# Mutating a nanobody against a DUF6455 protein

The target is a DUF6455 domain-containing protein from Rhodobacterales. Its site is a helical surface that mixes hydrophobic and charged side chains.

Target sequence: MFGFKKMDEHADLVGRMADALGVDLIEEMQAGRLAPQELRATVVRCVGCGGAEDCAHFLSAHPDGADHTPAYCRNKDLLETLRGA

Starting nanobody: QVQLQESGGGLVQAGGSLRLSCAASGSIDGIFISGWYRQAPGKEREFVAGITLSGSTDYADSVKGRFTISRDNAKNTVYLQMNSLKPEDTAVYYCAVGFFLNLREMRRSGGKAAYWGQGTQVTVSS

Predicted complex (target, then binder):
Amino acid sequence: MFGFKKMDEHADLVGRMADALGVDLIEEMQAGRLAPQELRATVVRCVGCGGAEDCAHFLSAHPDGADHTPAYCRNKDLLETLRGA
Amino acid sequence: QVQLQESGGGLVQAGGSLRLSCAASGSIDGIFISGWYRQAPGKEREFVAGITLSGSTDYADSVKGRFTISRDNAKNTVYLQMNSLKPEDTAVYYCAVGFFLNLREMRRSGGKAAYWGQGTQVTVSS
Repeated sequence: MFGFKKMDEHADLVGRMADALGVDLIEEMQAGRLAPQELRATVVRCVGCGGAEDCAHFLSAHPDGADHTPAYCRNKDLLETLRGA
Repeated sequence: QVQLQESGGGLVQAGGSLRLSCAASGSIDGIFISGWYRQAPGKEREFVAGITLSGSTDYADSVKGRFTISRDNAKNTVYLQMNSLKPEDTAVYYCAVGFFLNLREMRRSGGKAAYWGQGTQVTVSS
């Protein structure tokens, strides 16, 4: 059993990063552009990143949003692709 | 698809208790947040309670201290224990899951969840 607390923490970070980029992950899923298993994979990639403190710091420094994720974000390609959709 | 089945509703006197259950099945991989909404006749659905995978919770102010949400991850089931029930709690209670990533999103959604149950009626008589 994977750590539910760590999954919750990184799900929150993924959601906050998407918000910062102006990406509505719920709408992307409802439109069929993001499948449920892809959302889970996105969170799992974030758990595996190890950069949660740096990610949280980035988000705190960008309360009005950002054009790009940090370079280390394992979800950069996905989130920036959805942003340009 | 996700299927949600609510149970546990019924008629109860004010001050009484009920326990609602919501069993989830199907494609549950993207579900991080589950919860309950309710809708009284002629009113909009309103948020009641939400819970994360690790058991963190949020409640509407109107039910805080009286209702307790819990979950059994092995059974993919979420529960709502409702104590000290009041006539104003009368509503159809809907189990809801969305692809919300945190409780703040669920609370702010205004009832725009991805999947809903059929609803279970709770009636509290005075």

Residues are numbered sequentially along each chain, without an antibody numbering scheme. All structures and binding outcomes here are computed predictions, not measurements. Each round mutates the working design, the best so far, and is compared with it.

## Round 1: L53F/S54N/L101F

Is the binder predicted to bind better with L53F/S54N/L101F?

Result: No, far worse. In the starting binder, CDR2's Leu53 and Ser54 rest on target Phe4 and hydrogen-bond to target Asp8, while CDR3's Leu101 meets target Ala11, Val14, Gly15 and Leu39. All three replacements are larger and may crowd these spots, but the variant yields no reliable pose.

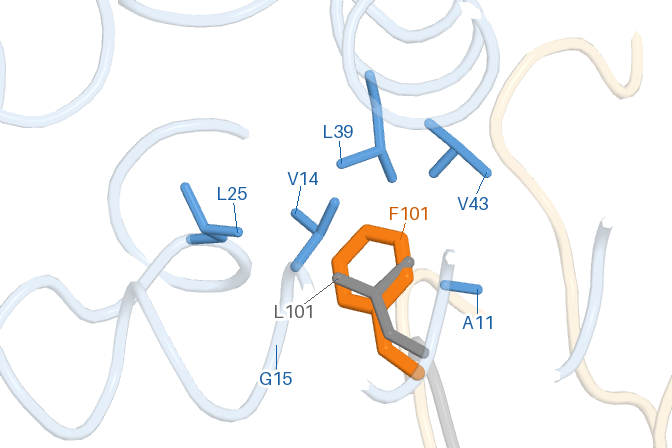
L101F laid onto the earlier pose near target Ala11, Val14 and Leu39, with the old side chain gray, the new orange and the target blue. Here and below, any dashes link polar atoms that lie close in one sampled model; the discussion ignores those that don't recur across predictions.

## Round 2: F32W/A113R

True or false: F32W/A113R would boost predicted affinity.

Result: False; it goes down. CDR1's Phe32 sits on a hydrophobic patch of target Met7, Ala11, Leu39 and Val43, whereas CDR3's Ala113 only grazes target Gln30. Tryptophan may fit that patch poorly, though the variant's placement is too uncertain to tell.

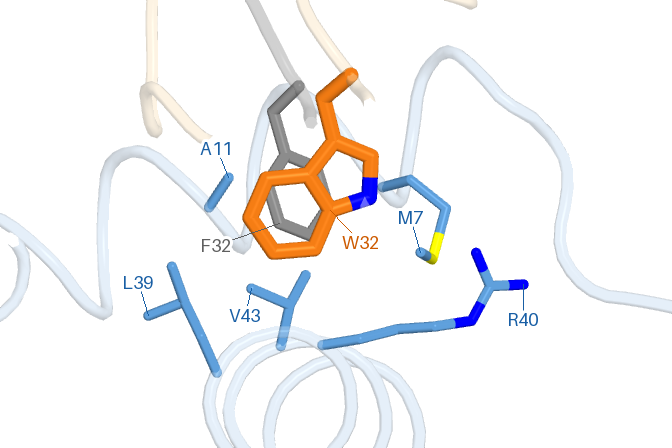
F32W beside target Met7, Ala11, Leu39 and Val43.

## Round 3: G30N/F99Y

Is the G30N/F99Y variant expected to bind more tightly than the working design?

Result: Yes, more tightly, and it becomes the working design. CDR1's Gly30 hardly reaches the target, but Asn30 lies against target Gln37 and Leu39 and hydrogen-bonds to the backbone of Leu39 and Arg40. In CDR3, Tyr99 keeps phenylalanine's contacts with target Met29 and Pro36 and adds Leu39. Either mutation could contribute.

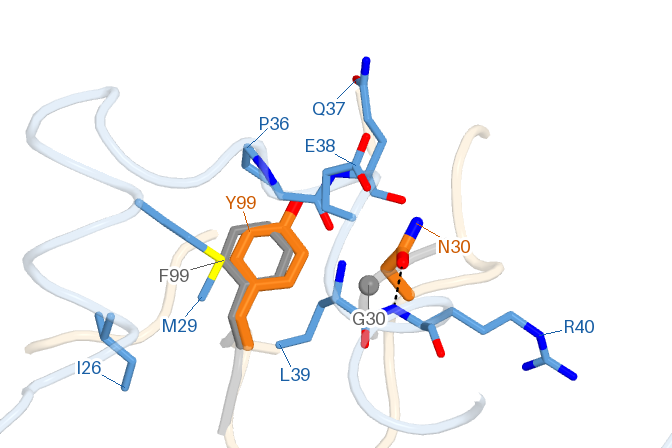
G30N/F99Y with target Met29, Pro36, Gln37, Leu39 and Arg40.

## Round 4: T52H/S54Y/Y99E

Does T52H/S54Y/Y99E improve modelled binding?

Result: No, it is much worse, with no dependable pose. The binder gives up the hydroxyls of Thr52 and Ser54, both bonded to target Asp8, for bulky rings. Glu99 also brings a charge to a position facing target Met29, Pro36 and Leu39, probably a poor match for those nonpolar residues.

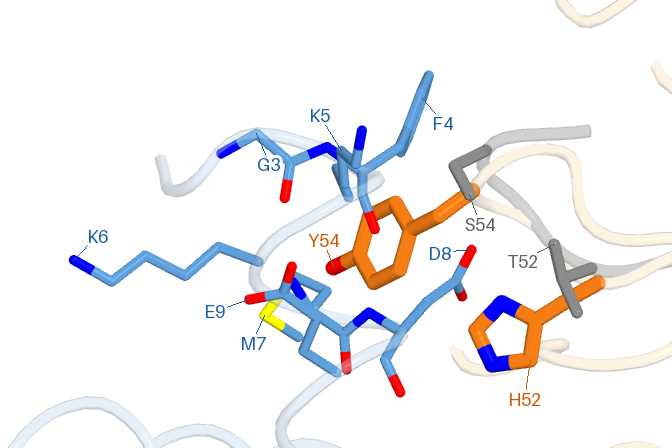
T52H/S54Y laid onto the earlier pose near target Phe4, Lys5 and Asp8.

## Round 5: N30P/S54T/L101V

True or false: N30P/S54T/L101V would raise computed affinity.

Result: False; it drops sharply, and the binder cannot be placed with confidence. Proline lacks the amide with which binder Asn30 can bond to the target backbone. Thr54 adds a branch near target Phe4, and Val101 has less reach than leucine. Any of these might be responsible.

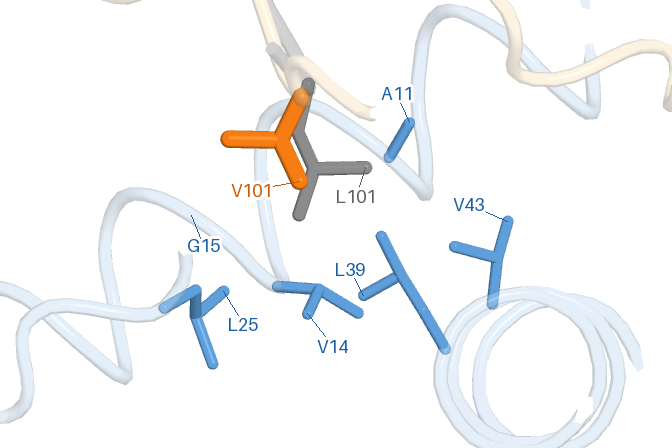
L101V near target Ala11, Val14, Gly15 and Leu39.

## Round 6: T52E/S54A

Does the T52E/S54A variant bind more tightly in the prediction?

Result: No; binding is weaker. Both binder side chains lose their hydrogen bonds to target Asp8, and Glu52 sets a negative charge against it, plausibly a cost. Ala54 keeps its backbone bond and its contacts with target Phe4 and Lys5, while binder Leu53 gains packing against Asp8.

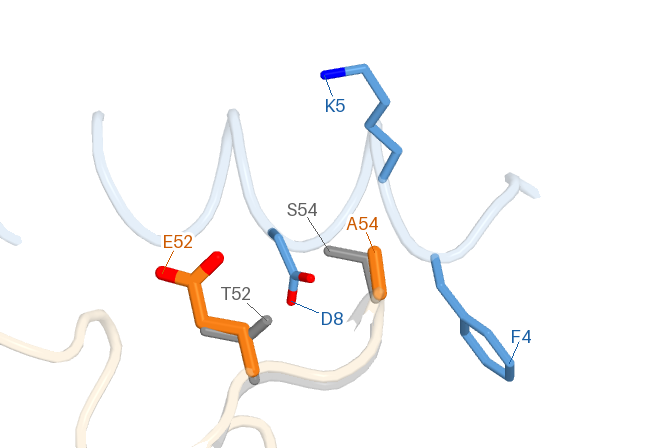
T52E/S54A beside target Phe4, Lys5 and Asp8.

## Round 7: D29T/L53F/Y99M

Is the binder expected to bind better with D29T/L53F/Y99M?

Result: No, far worse, and the pose shifts. Binder Thr29 gains a hydrogen bond to target Arg40, and Phe53 leaves target Phe4 for Met7, Ala11 and Val43. However, binder Phe32 loses target Met7, Asn30 loses its bond to Arg40, and Met99 only brushes the target. The new contacts apparently fail to repay those displaced.

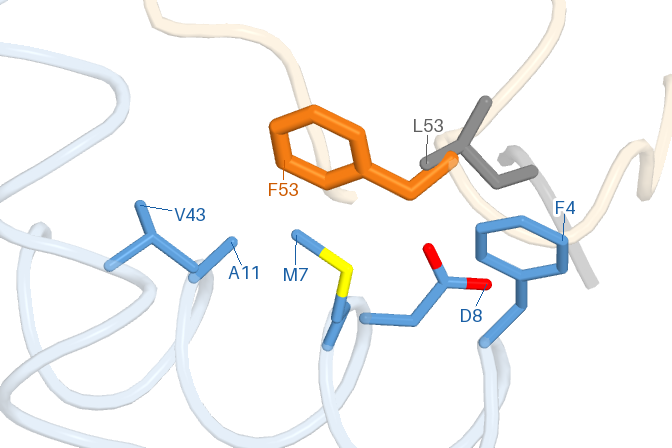
L53F among target Phe4, Met7, Asp8, Ala11 and Val43.

## Round 8: S54R/F100Y/N102Y

True or false: S54R/F100Y/N102Y would strengthen predicted binding.

Result: False; it weakens greatly, and no trustworthy pose emerges. Arg54 puts a long, positive side chain where serine nestles against target Phe4 and Lys5. In CDR3, the ring touching target Ile26 gains a hydroxyl, and Asn102, hydrogen-bonded to target Asp12, becomes much bulkier. Crowding is one possible cause.

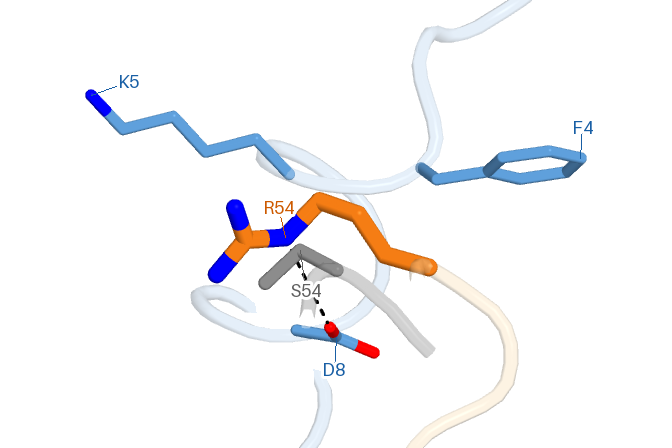
S54R near target Phe4, Lys5 and Asp8.

## Round 9: N30L/L53K/L101Y

Is the N30L/L53K/L101Y variant modelled to bind more tightly?

Result: No; binding is far weaker. Binder Leu30 touches the target without asparagine's hydrogen bonds, and Lys53 loses the backbone bond to target Asp8. Tyr101 trades target Ala11, Val14 and Leu39 for Leu25, suggesting that its ring does not fit where leucine does. Binder Asn102 also loses its bond to target Asp12.

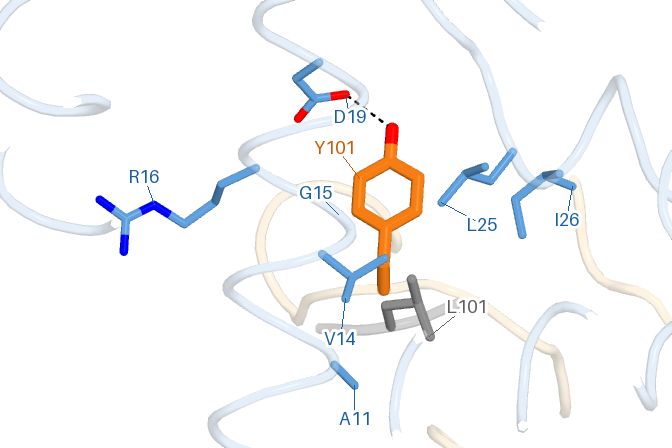
L101Y with target Ala11, Val14, Gly15 and Leu25.

## Round 10: D29N/F32N/F100L

Does D29N/F32N/F100L make predicted binding better?

Result: No, much worse. Binder residue 29 skims target Arg40 before and after. Small, polar Asn32 abandons the hydrophobic patch, Leu100 does not hold target Ile26, and binder Leu101 slips off target Ala11 and Val14. Lost nonpolar packing is the likely explanation.

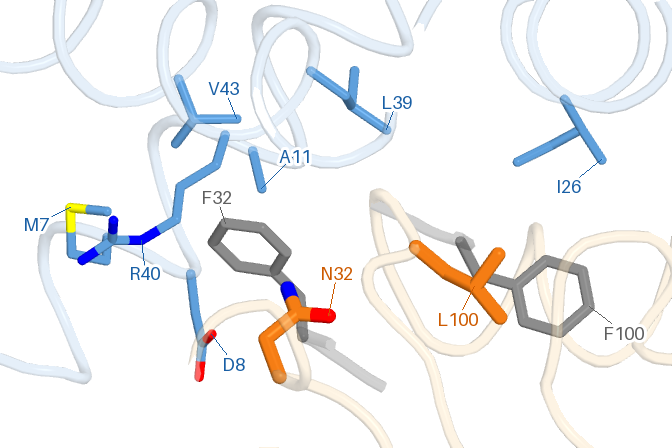
F32N/F100L with target Met7, Ala11, Ile26, Leu39 and Val43.

## Round 11: F32V/L101Q/R108I

True or false: F32V/L101Q/R108I would boost modelled affinity.

Result: False; it falls steeply, leaving no credible pose. Binder Val32 offers less hydrophobic surface, Gln101 brings a polar group to a nonpolar spot, and Ile108 cannot form the salt bridge that CDR3's Arg108 makes with target Asp19. Their separate costs are unknown.

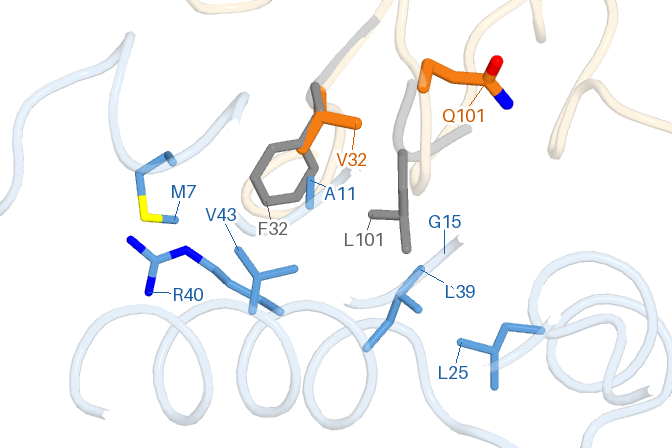
F32V/L101Q near target Met7, Ala11, Leu39 and Val43.

## Round 12: Y99R/F100I/R108K

Is tighter binding predicted for Y99R/F100I/R108K?

Result: No; binding is far weaker, and the pose is unresolved. The binder loses the rings that cover target Ile26, Met29, Pro36 and Leu39. Since Lys108 keeps a positive charge for target Asp19, those rings are the likelier explanation, though this remains an inference.

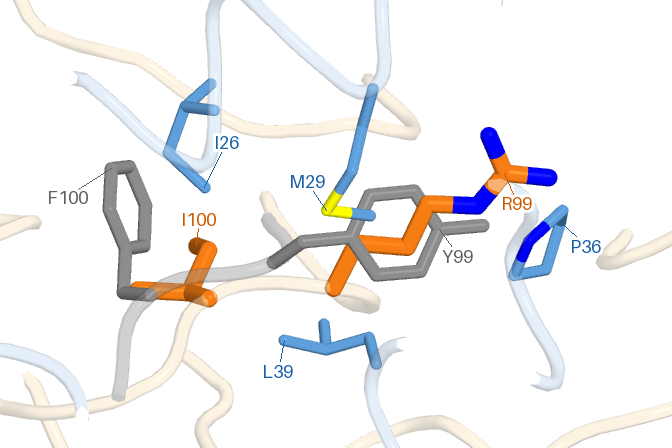
Y99R/F100I beside target Ile26, Met29, Pro36 and Leu39.

## Round 13: N30S/S56G/Y99F

Does the binder bind better with N30S/S56G/Y99F in the model?

Result: No, worse. Binder Phe99 keeps tyrosine's contacts, and CDR2's position 56 has no lasting contact either way. The shorter Ser30 bonds to the backbone of target Pro36 instead of Leu39 and Arg40, making it the main suspect, although it is not tested alone.

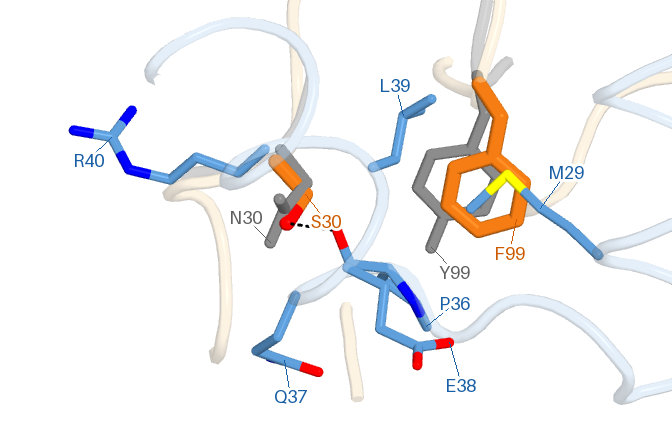
N30S/Y99F with target Met29, Pro36, Leu39 and Arg40.

## Round 14: T52E/S54A/M106F

True or false: T52E/S54A/M106F would increase predicted affinity.

Result: True, it goes up, and this becomes the working design. Binder Glu52 and Ala54 behave as in round 6, and binder Arg108 loses its salt bridge to target Asp19. Only M106F distinguishes the two variants, so it accounts for the reversal in this background. Yet neither residue at CDR3's position 106 steadily touches the target, so the contacts do not explain the gain.

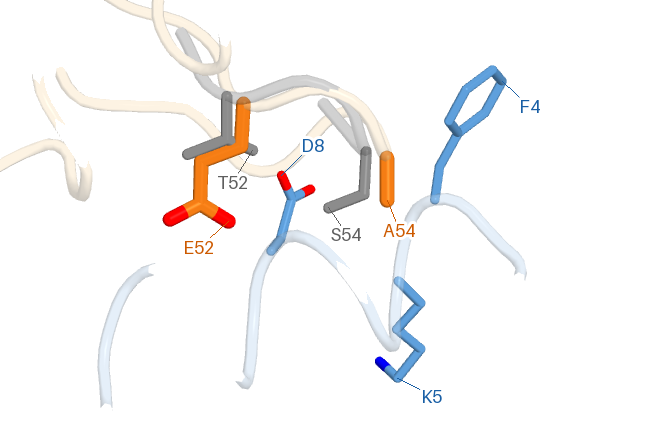
T52E/S54A next to target Phe4, Lys5 and Asp8.

## Round 15: N30Y/F32Y/A54Y

Is the N30Y/F32Y/A54Y variant expected to bind more tightly?

Result: No; binding is much weaker, with no convincing pose. Tyrosines replace the binder's hydrogen-bonding Asn30 and compact Ala54, while Tyr32 brings a hydroxyl to the patch around target Met7 and Val43. The added bulk may be too much for these close contacts.

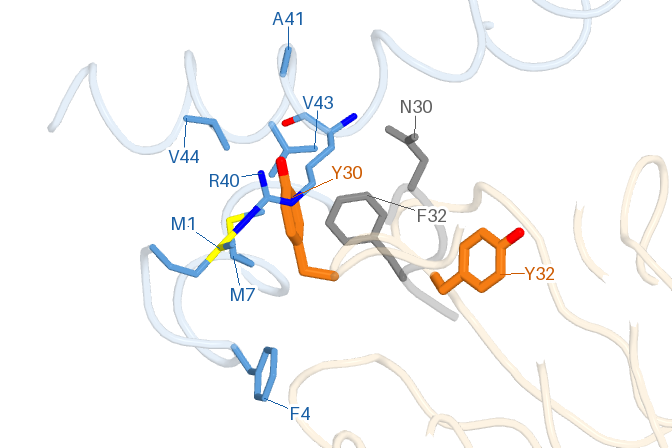
N30Y/F32Y laid onto the earlier pose near target Met7, Arg40 and Val43.

## Round 16: N30S/E52Y/A54S

Is computed binding better with N30S/E52Y/A54S?

Result: No, worse. Binder Tyr52 removes the like charge beside target Asp8, and Ser54 restores a hydrogen bond to it. But Ser30 again switches to target Pro36, binder Phe32 loses target Leu39 and Arg40, and binder Leu53 stops packing against Asp8. A looser CDR1 may outweigh the friendlier charge arrangement.

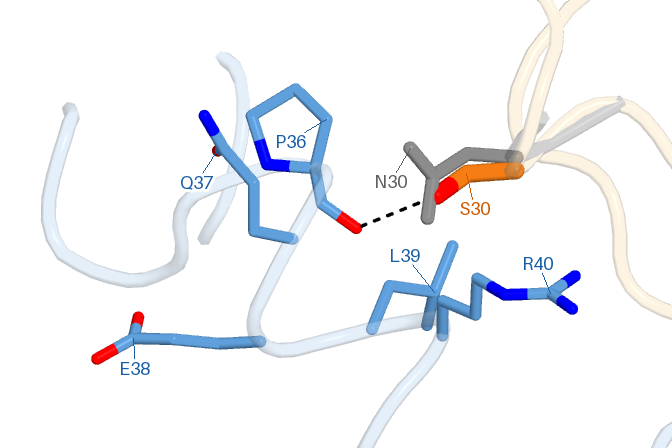
N30S near target Pro36, Gln37, Leu39 and Arg40.

## Round 17: S34T/S56I/T57A

True or false: S34T/S56I/T57A would boost expected affinity.

Result: True, it rises, and all three mutations enter the working design. None of these CDR1 and CDR2 positions keeps a contact with the target, before or after. Binder Arg108 regains its salt bridge to target Asp19, perhaps through altered loop support, but no single mutation can be credited.

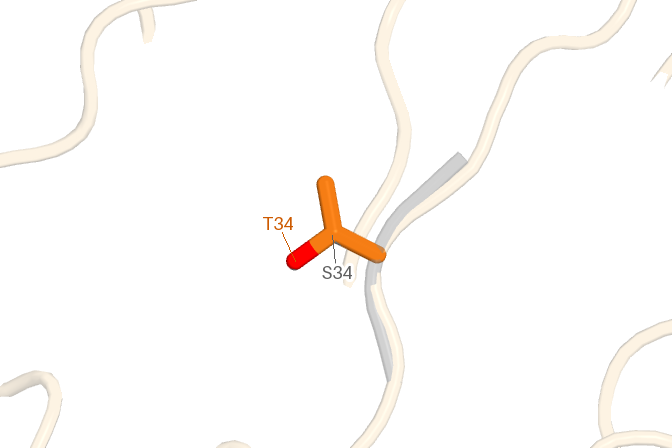
S34T, with no target residue close enough to draw.

## Round 18: I28T/R104A/G111L

Is the I28T/R104A/G111L variant predicted to bind more tightly?

Result: No, binding is essentially unchanged, so the working design stays. CDR3's Arg104 only brushes target Arg16 and Asp19, which may be why alanine is tolerated. Binder positions 28 and 111 remain without stable contacts. Binder Lys112 gains a salt bridge to target Asp24 and packing with Ile26, to no net benefit.

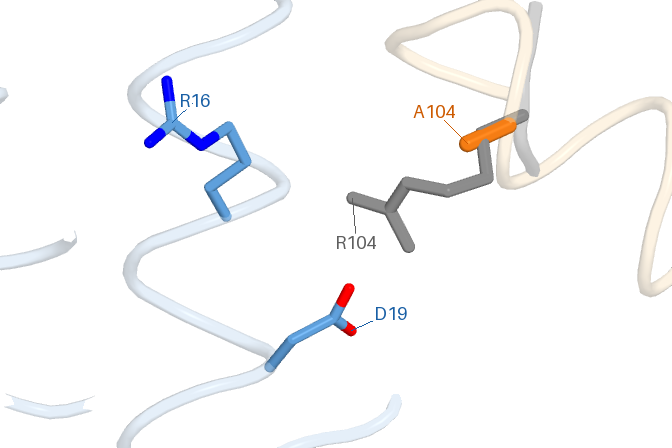
R104A near target Arg16 and Asp19.

## The final design

The best design comes from round 17 and carries G30N/S34T/T52E/S54A/S56I/T57A/F99Y/M106F. It is predicted to bind far better than the starting nanobody, with moderate confidence in its interface.

Final sequence: QVQLQESGGGLVQAGGSLRLSCAASGSIDNIFITGWYRQAPGKEREFVAGIELAGIADYADSVKGRFTISRDNAKNTVYLQMNSLKPEDTAVYYCAVGYFLNLREFRRSGGKAAYWGQGTQVTVSS

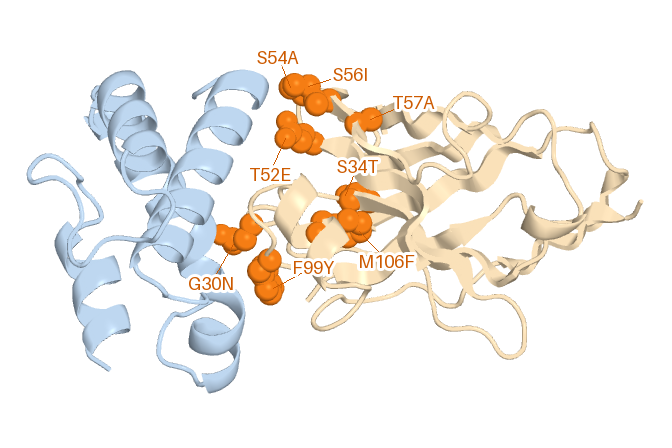
The whole final complex, with the target pale blue, the binder pale orange and side chains that differ from the start as orange spheres.

## What this target wants

The predictions favor closely fitted hydrophobic side chains: binder Phe32 on target Met7, Ala11, Leu39 and Val43, and binder Leu101 on target Ala11, Val14, Gly15 and Leu39. They also favor binder rings at 99 and 100, covering target Met29, Pro36 and Ile26, and binder Leu53 with a small residue at 54 against target Phe4.

The favored polar contacts join binder Asn30 to the backbone of target Arg40, the CDR2 backbone to target Asp8, binder Asn102 to target Asp12, and binder Arg108 to target Asp19. Binder Glu52 persists beside target Asp8 without evidence that it helps. Positions without direct contacts, notably binder 106, also deserve attention.

The predictions discourage replacing binder Asn30, Phe32, Leu53 or Leu101, putting a charge at 99, or going larger than serine at 54. Because these mutations all come in combinations, the cost of each alone remains an inference.